# Design review: an antibody Fv against the putative acetyltransferase SACOL2570

Target, from the bacterial protein SACOL2570: MYLLAYIREYAWVGAGATILPGVCIGRHAIVGAGSVVTKDVPDYAVAVGNPAKVIKMLDKEKFQED

Starting Fv: VH: QVQLVQSGAEVKKPGASVKVSCKASGYTFGAHFMTWVRQAPGQGLEWMGWIFPAIGLTNYAQRLQGRVTMTTDTSTSTAYMELRSLRSDDTAVYYCARLDLQFSGNPGEALDPWGQGTLVTVSS VL: DIQMTQSPSSLSASVGDRVTITCRASQSVYDQVNWYQQKPGKAPKLLISAASGLQSGVPSRFSGSGSGTDFTLTISSLQPDDFATYYCQQTYYDPDTFGQGTKLEIK

The predicted pose of the binder on its target:
């Protein structure tokens, strides 16, 4: 069995980021450049680092009209 | 090395608009939030909002919603903040600041650097 | 919105004193609190990021600590150059919010 990474709509993934198998990058999430993402990034979250850590939750009310 | 240079001071009448520019250099402009903060004379720092230039995403302070627009021109690495329908209590120094993504040590975000500030005076 | 409450609002201390400024968040912001120094007529300057991360070029007498809701900026041995207003800021929840500031006067 193999696992895929999944990047949901409107996510932004910075240059040089590594997303491990089985990880989901949530809707409207931002992954900082050069980050190593080892766990799911929630919708509307900003994640940075190696391993990546959620450092900010964006206000989802500001995204109501995709 | 990283530098934010803002446009010069402005004097406006009530009801007018102002557009402050912030030219960035020394970093990847689109990869960081650009935050605008203002400070009325003798007062604290007031967050106005941010823009993420790579995708044009914005978030504005609730009490400024409808009066403020933040934009960028990535070809010139310049951010803009426009405040419309000016009132005397909009008199303040307006700062741009890069919300820098911090990787090493304890990851986070912080405002570094700040522009030099732009005084906007609304006189009536 | 997250409220950030600083204490004290103003403070006088002597050169060489240990000074502590606190900031309380209205709910947990984990470790995502920054500290800034502002001198009159100047833009704020970042001192501490992510509760305890001392920025390059900031004297080692400055330190930060805390997590959750309670955060502290400490100056271990106050110097004349430390006369300024200090602000905390949380960045975990949007919108980012600042404390109201602490004015430090040196006697």

The site is a hydrophobic surface formed by target Trp12, Ile30, Val46, Val48 and Leu58, together with a strand running from Lys53 to Met57. The heavy-chain loops cover the hydrophobic surface, while the light chain mainly meets the strand and its lysines.

Binder residues carry the prefix H: (heavy) or L: (light), and unprefixed residues belong to the target. Numbering is sequential along each chain. All structures and outcomes here come from computational prediction, and none is measured.

## L:Asp94→Val

In CDR-L3, L:Asp94 makes a backbone-to-backbone hydrogen bond with target Met57 and rests against Leu58. Swapping it for valine is predicted to be very harmful, and the starting design stays.

The mutant cannot be placed reliably on the target. Valine removes a charge and branches close to the backbone, and either change could unsettle the loop's pairing with the strand.

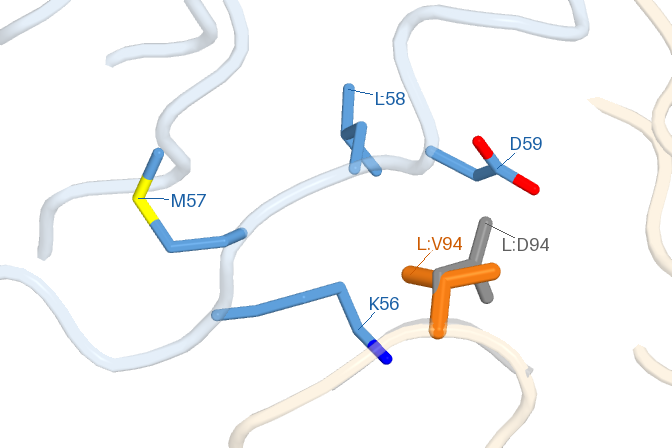
L:Asp94→Val near Lys56, Met57, Leu58 and Asp59, with the old side chain gray, the new one orange and target residues blue. Here and below, any dashes link polar atoms that lie close in one sampled model; the text counts only contacts that most of the models share.

## L:Gln32→Met

L:Gln32, in CDR-L1, lies against target Ile55. Methionine here is predicted to be helpful, and this mutant becomes the best design so far.

L:Met32 keeps the Ile55 contact, while CDR-H3 adjusts. H:Leu101 reaches Val46, and H:Phe103 trades Val48 for Asn50 and a backbone hydrogen bond with Ala33. H:Asn106 loses its hydrogen bond to Lys53, and H:Glu109 its packing against Lys56. A nonpolar neighbor may suit Ile55 in this setting, but the gain could also lie in the rearrangement.

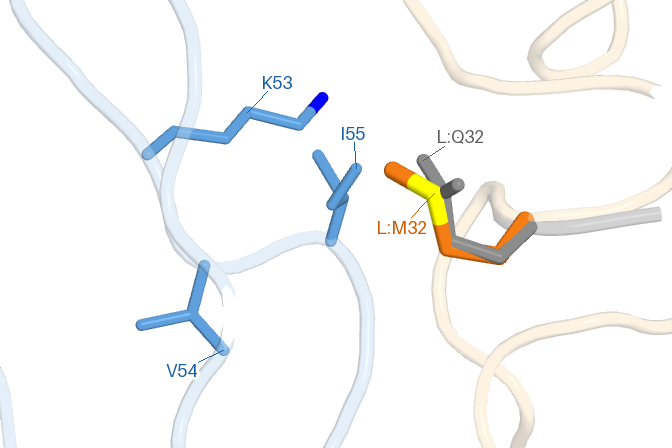
L:Gln32→Met beside target Lys53, Val54 and Ile55.

## H:Phe103→Met

H:Phe103 of CDR-H3 covers target Gly49 and Asn50, and its backbone bonds to that of Ala33. The swap to methionine is predicted to be harmless, but it brings no gain and is not kept.

H:Met103 touches Gly34 and Gly49, without the hydrogen bond. These glycine-containing loops seem to accept a flexible nonpolar chain about as readily as a ring.

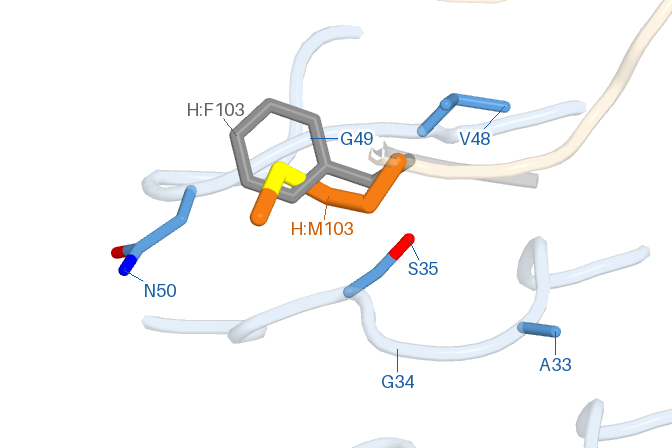
H:Phe103→Met among target Ala33, Gly34, Gly49 and Asn50.

## H:Phe33→Val

From CDR-H1, H:Phe33 presses into the patch formed by target Ile30, Val46 and Leu58. Valine in its place is predicted to be severely harmful, so the phenylalanine remains.

No dependable model of the complex emerges. Valine is hydrophobic too, but it is probably too short to span the patch as the ring does.

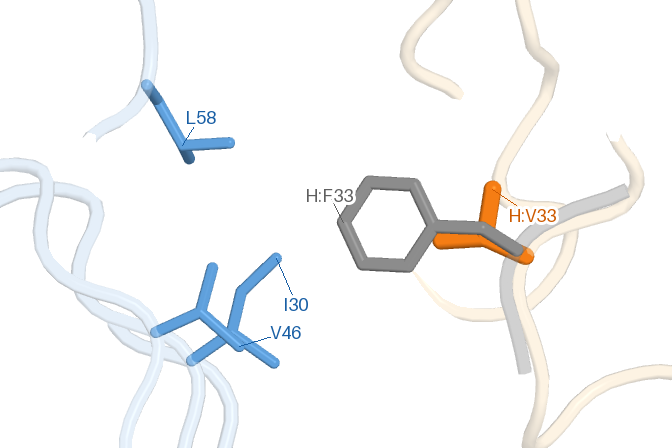
H:Phe33→Val with target Ile30, Val46 and Leu58.

## H:Leu101→Ile

This swap moves the branch point of H:Leu101, a CDR-H3 residue touching target Val46 and Val48. It is predicted to be harmful and is dropped.

H:Ile101 holds Val48 but loses Val46, as does H:Phe33. The H:Phe103 bond to Ala33 and a salt bridge from L:Asp94 to Lys56 also go, and new CDR-H3 contacts with Lys53 and Lys56 apparently do not compensate. Branching nearer the backbone likely leaves the hydrophobic surface less well covered.

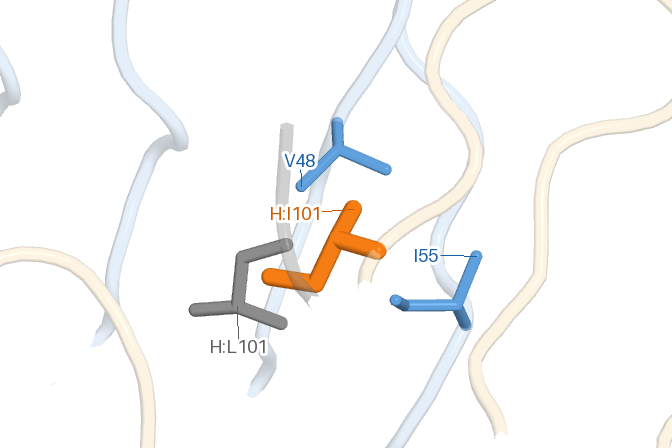
H:Leu101→Ile next to target Val48 and Ile55.

## H:Phe33→Leu

Leucine now replaces the H:Phe33 ring that sits on target Ile30, Val46 and Leu58. The prediction is that this is harmful, and the best design so far is unchanged.

H:Leu33 leaves that patch and touches Lys56 instead. Taken with the valine mutant, this suggests that the position needs the reach and flat face of a ring as well as hydrophobicity.

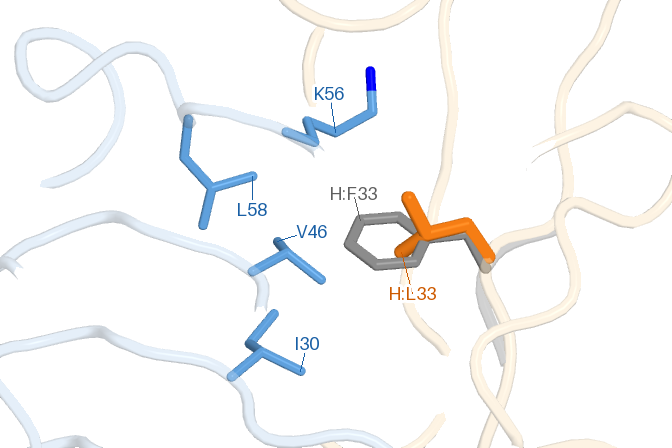
H:Phe33→Leu amid target Ile30, Val46, Lys56 and Leu58.

## L:Asp31→Phe

L:Asp31 in CDR-L1 forms a salt bridge with target Lys53. A phenylalanine here is predicted to be highly harmful and is not carried forward.

The mutant's position on the target is uncertain. The likely cost is the lost charge pair, with a bulky nonpolar ring put where the lysine had a carboxylate partner.

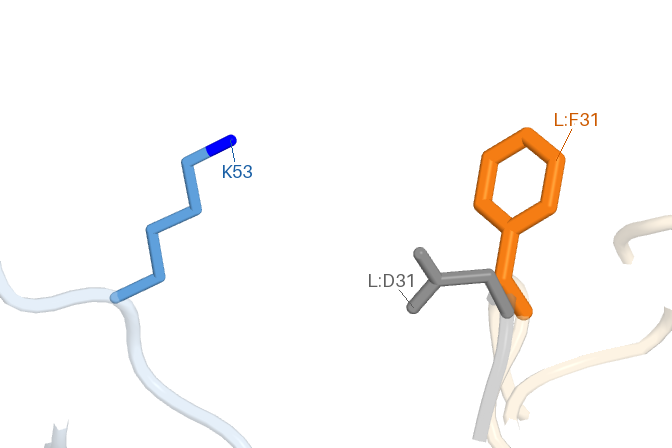
L:Asp31→Phe and target Lys53.

## H:Leu57→Arg

In CDR-H2, H:Leu57 leans on Phe63, in a helical stretch near the end of the target chain. Arginine is predicted to be helpful, and it joins L:Met32 in the best design so far.

H:Arg57 touches the same Phe63, so the contacts do not explain the gain. One possibility is that its long stem preserves the packing while its positive charge complements the acidic end of the target.

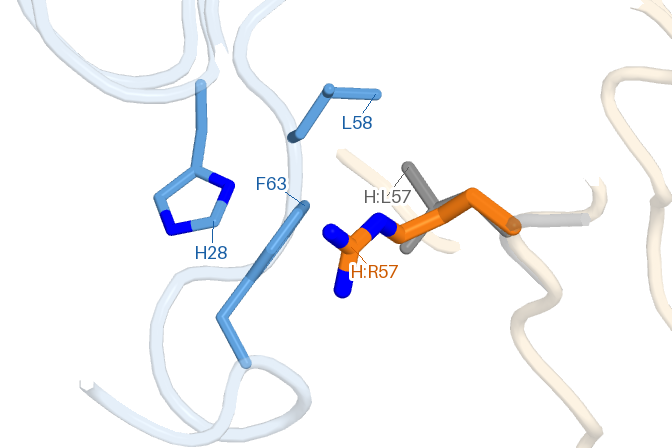
H:Leu57→Arg near target His28, Leu58 and Phe63.

## L:Tyr92→Ser

L:Tyr92 of CDR-L3 lies along target Val54, Ile55 and Met57, with a backbone-to-backbone hydrogen bond to Met57. Shrinking it to serine is predicted to be very harmful, and tyrosine is retained.

The prediction settles on no trustworthy arrangement. Serine offers the same backbone groups, so the missing ring is the likely cause, since it covers the strand and may steady the hydrogen bond.

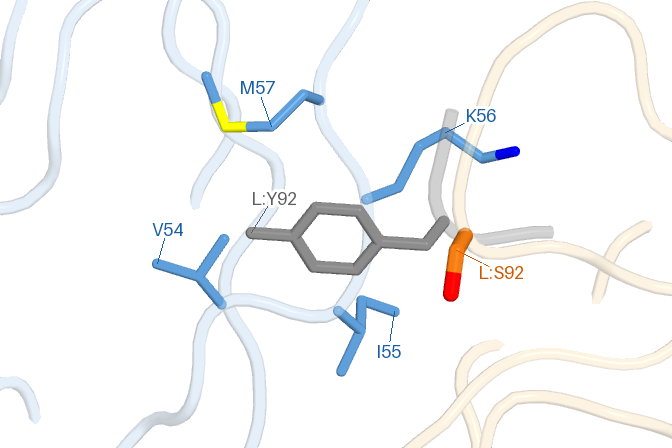
L:Tyr92→Ser along target Val54, Ile55, Lys56 and Met57.

## L:Asp94→Lys

At this stage L:Asp94 bonds to the backbones of target Met57 and Asp59 and touches Leu58 and Asp59. Reversing its charge with lysine is predicted to be strongly harmful, so the swap is discarded.

There is no reliable complex to read contacts from. Lysine cannot accept a side-chain hydrogen bond as aspartate can, and nearby Lys56 may repel it. As with valine, losing the short acidic side chain could be enough.

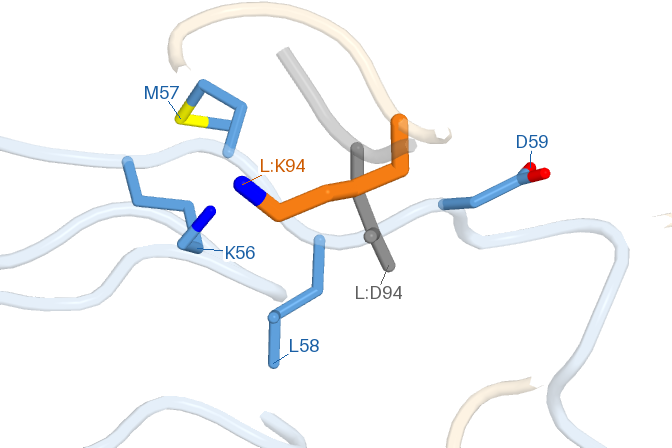
L:Asp94→Lys beside target Lys56, Met57, Leu58 and Asp59.

## H:Leu101→Phe

In the best design so far, H:Leu101 touches only target Val48. Enlarging it to phenylalanine is predicted to be helpful, and the swap is carried forward with L:Met32 and H:Arg57.

The ring reaches Gly32, Val46 and Ile55 as well as Val48. Elsewhere H:Arg57 gains a salt bridge with Asp66, while H:Phe33 gives up Val46 and H:Phe103 leaves Asn50. Phenylalanine appears to fill a hydrophobic space that leucine and isoleucine occupy only partly.

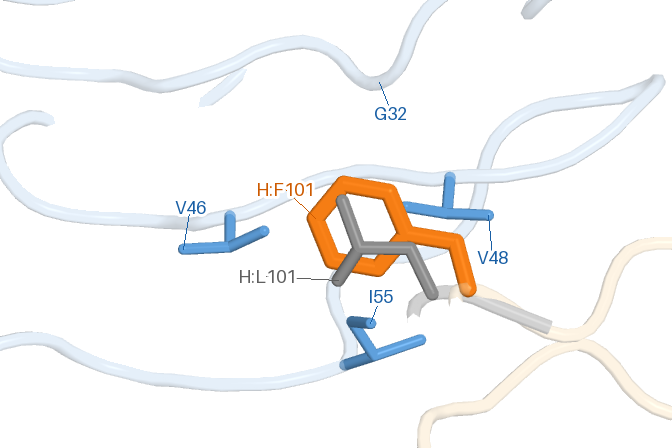
H:Leu101→Phe among target Gly32, Val46, Val48 and Ile55.

## L:Tyr92→Phe

This mutant removes just the hydroxyl of L:Tyr92, which still lies over target Val54, Ile55 and Met57. The change is predicted to be harmless, though with no advantage, and tyrosine stays.

L:Phe92 preserves those contacts and the backbone bond with Met57, and it also touches Lys56. Set beside the serine result, this points to the ring as the important part and the hydroxyl as dispensable.

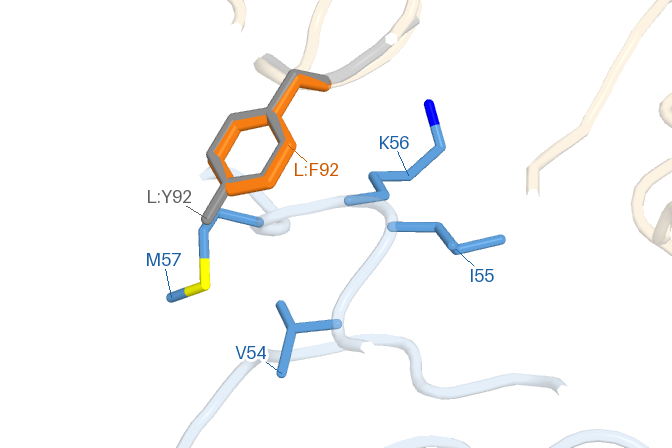
L:Tyr92→Phe with target Val54, Ile55, Lys56 and Met57.

## L:Met32→Gln

L:Met32, resting on target Ile55, is returned to the original glutamine. This reversal is predicted to be harmless, leaving things about level, and methionine is kept.

Glutamine also touches Ile55, and H:Phe33 regains Val46. The earlier benefit of methionine therefore seems to depend on its surroundings. It may matter less now that H:Phe101 also covers Ile55, although no mutant isolates that explanation.

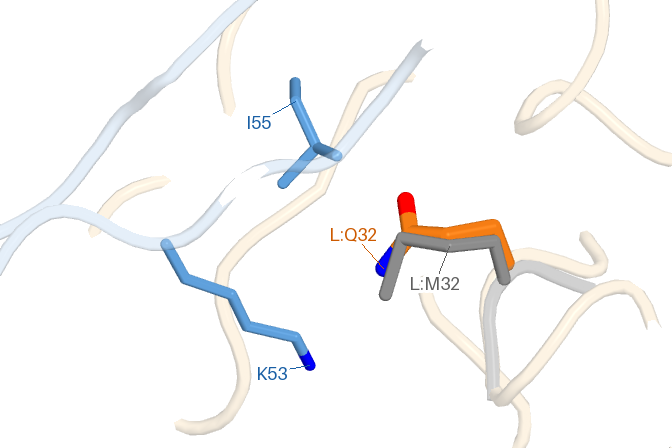
L:Met32→Gln next to target Lys53 and Ile55.

## H:Phe52→Trp

H:Phe52 in CDR-H2 sits against target Trp12 and Ile30. The larger tryptophan is predicted to be harmful and is not adopted.

H:Trp52 has the same partners, but H:Ala54 loses touch with Trp12, and the H:Tyr60 backbone gains a hydrogen bond to Lys62. The extra bulk may displace the loop without reaching any new target residue itself.

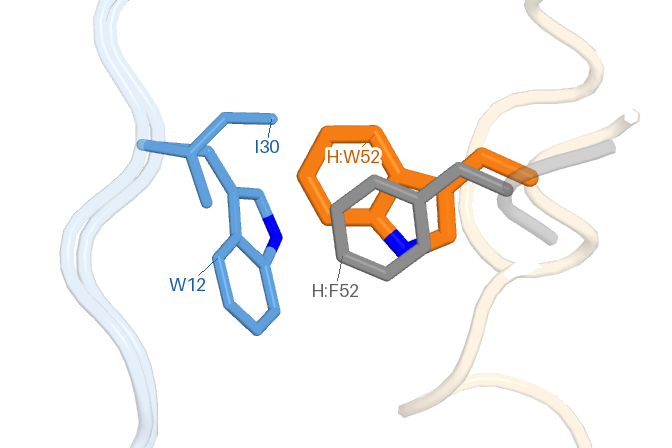
H:Phe52→Trp beside target Trp12 and Ile30.

## L:Asp94→Gln

L:Asp94, paired with the backbone of target Met57 and touching Leu58, becomes a polar but neutral glutamine. The swap is predicted to be very harmful, and aspartate remains.

L:Gln94 still meets Leu58, but the backbone bond with Met57 is gone. Nonpolar, positive and neutral polar replacements all fare badly, which suggests that aspartate's charge, short length or both hold CDR-L3 in register with the strand.

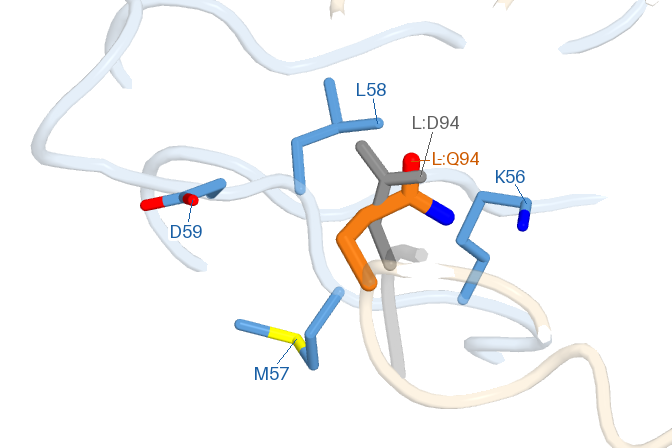
L:Asp94→Gln near target Lys56, Met57, Leu58 and Asp59.

## The final design and what the target wants

The best design overall carries L:Gln32→Met + H:Leu57→Arg + H:Leu101→Phe. It is predicted to be far better than the start, and its interface is modelled with confidence.

Final Fv: VH: QVQLVQSGAEVKKPGASVKVSCKASGYTFGAHFMTWVRQAPGQGLEWMGWIFPAIGRTNYAQRLQGRVTMTTDTSTSTAYMELRSLRSDDTAVYYCARLDFQFSGNPGEALDPWGQGTLVTVSS VL: DIQMTQSPSSLSASVGDRVTITCRASQSVYDMVNWYQQKPGKAPKLLISAASGLQSGVPSRFSGSGSGTDFTLTISSLQPDDFATYYCQQTYYDPDTFGQGTKLEIK

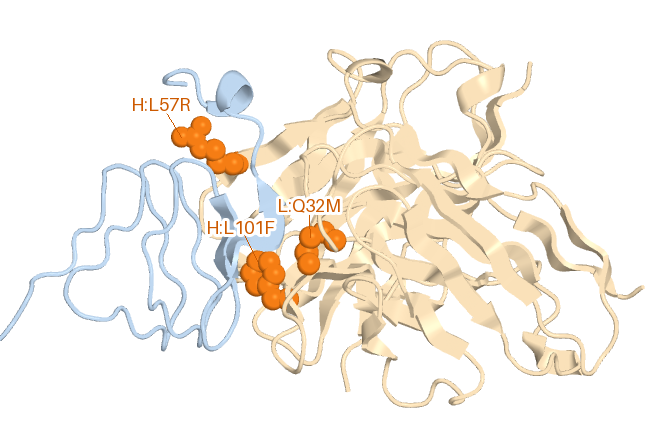
The whole final complex, with the target pale blue, the binder pale orange and the side chains that differ from the start as orange spheres.

The predictions favor well-fitted aromatic rings over the hydrophobic surface: H:Phe33 on Ile30 and Leu58, H:Phe101 on Val46, Val48 and Ile55, and H:Phe52 on Trp12 and Ile30. They disfavor smaller aliphatic side chains at H:33 and H:101, and the bulkier tryptophan at H:52.

Along the target strand, they favor backbone pairing with Met57, supported by tyrosine or phenylalanine at L:92 and aspartate at L:94. Acidic residues face the lysines, with L:Asp31 at Lys53 and the untested H:Glu109 and L:Asp96 at Lys56. Near Phe63 and Asp66, arginine is preferred to leucine at H:57.

There appears to be some freedom at H:103, which tolerates methionine, and at L:32, where glutamine and methionine are about equal in the final setting. The predictions argue most strongly against replacing L:Asp94, putting a nonpolar ring in place of L:Asp31, or cutting H:Phe33 or L:Tyr92 down to a small side chain.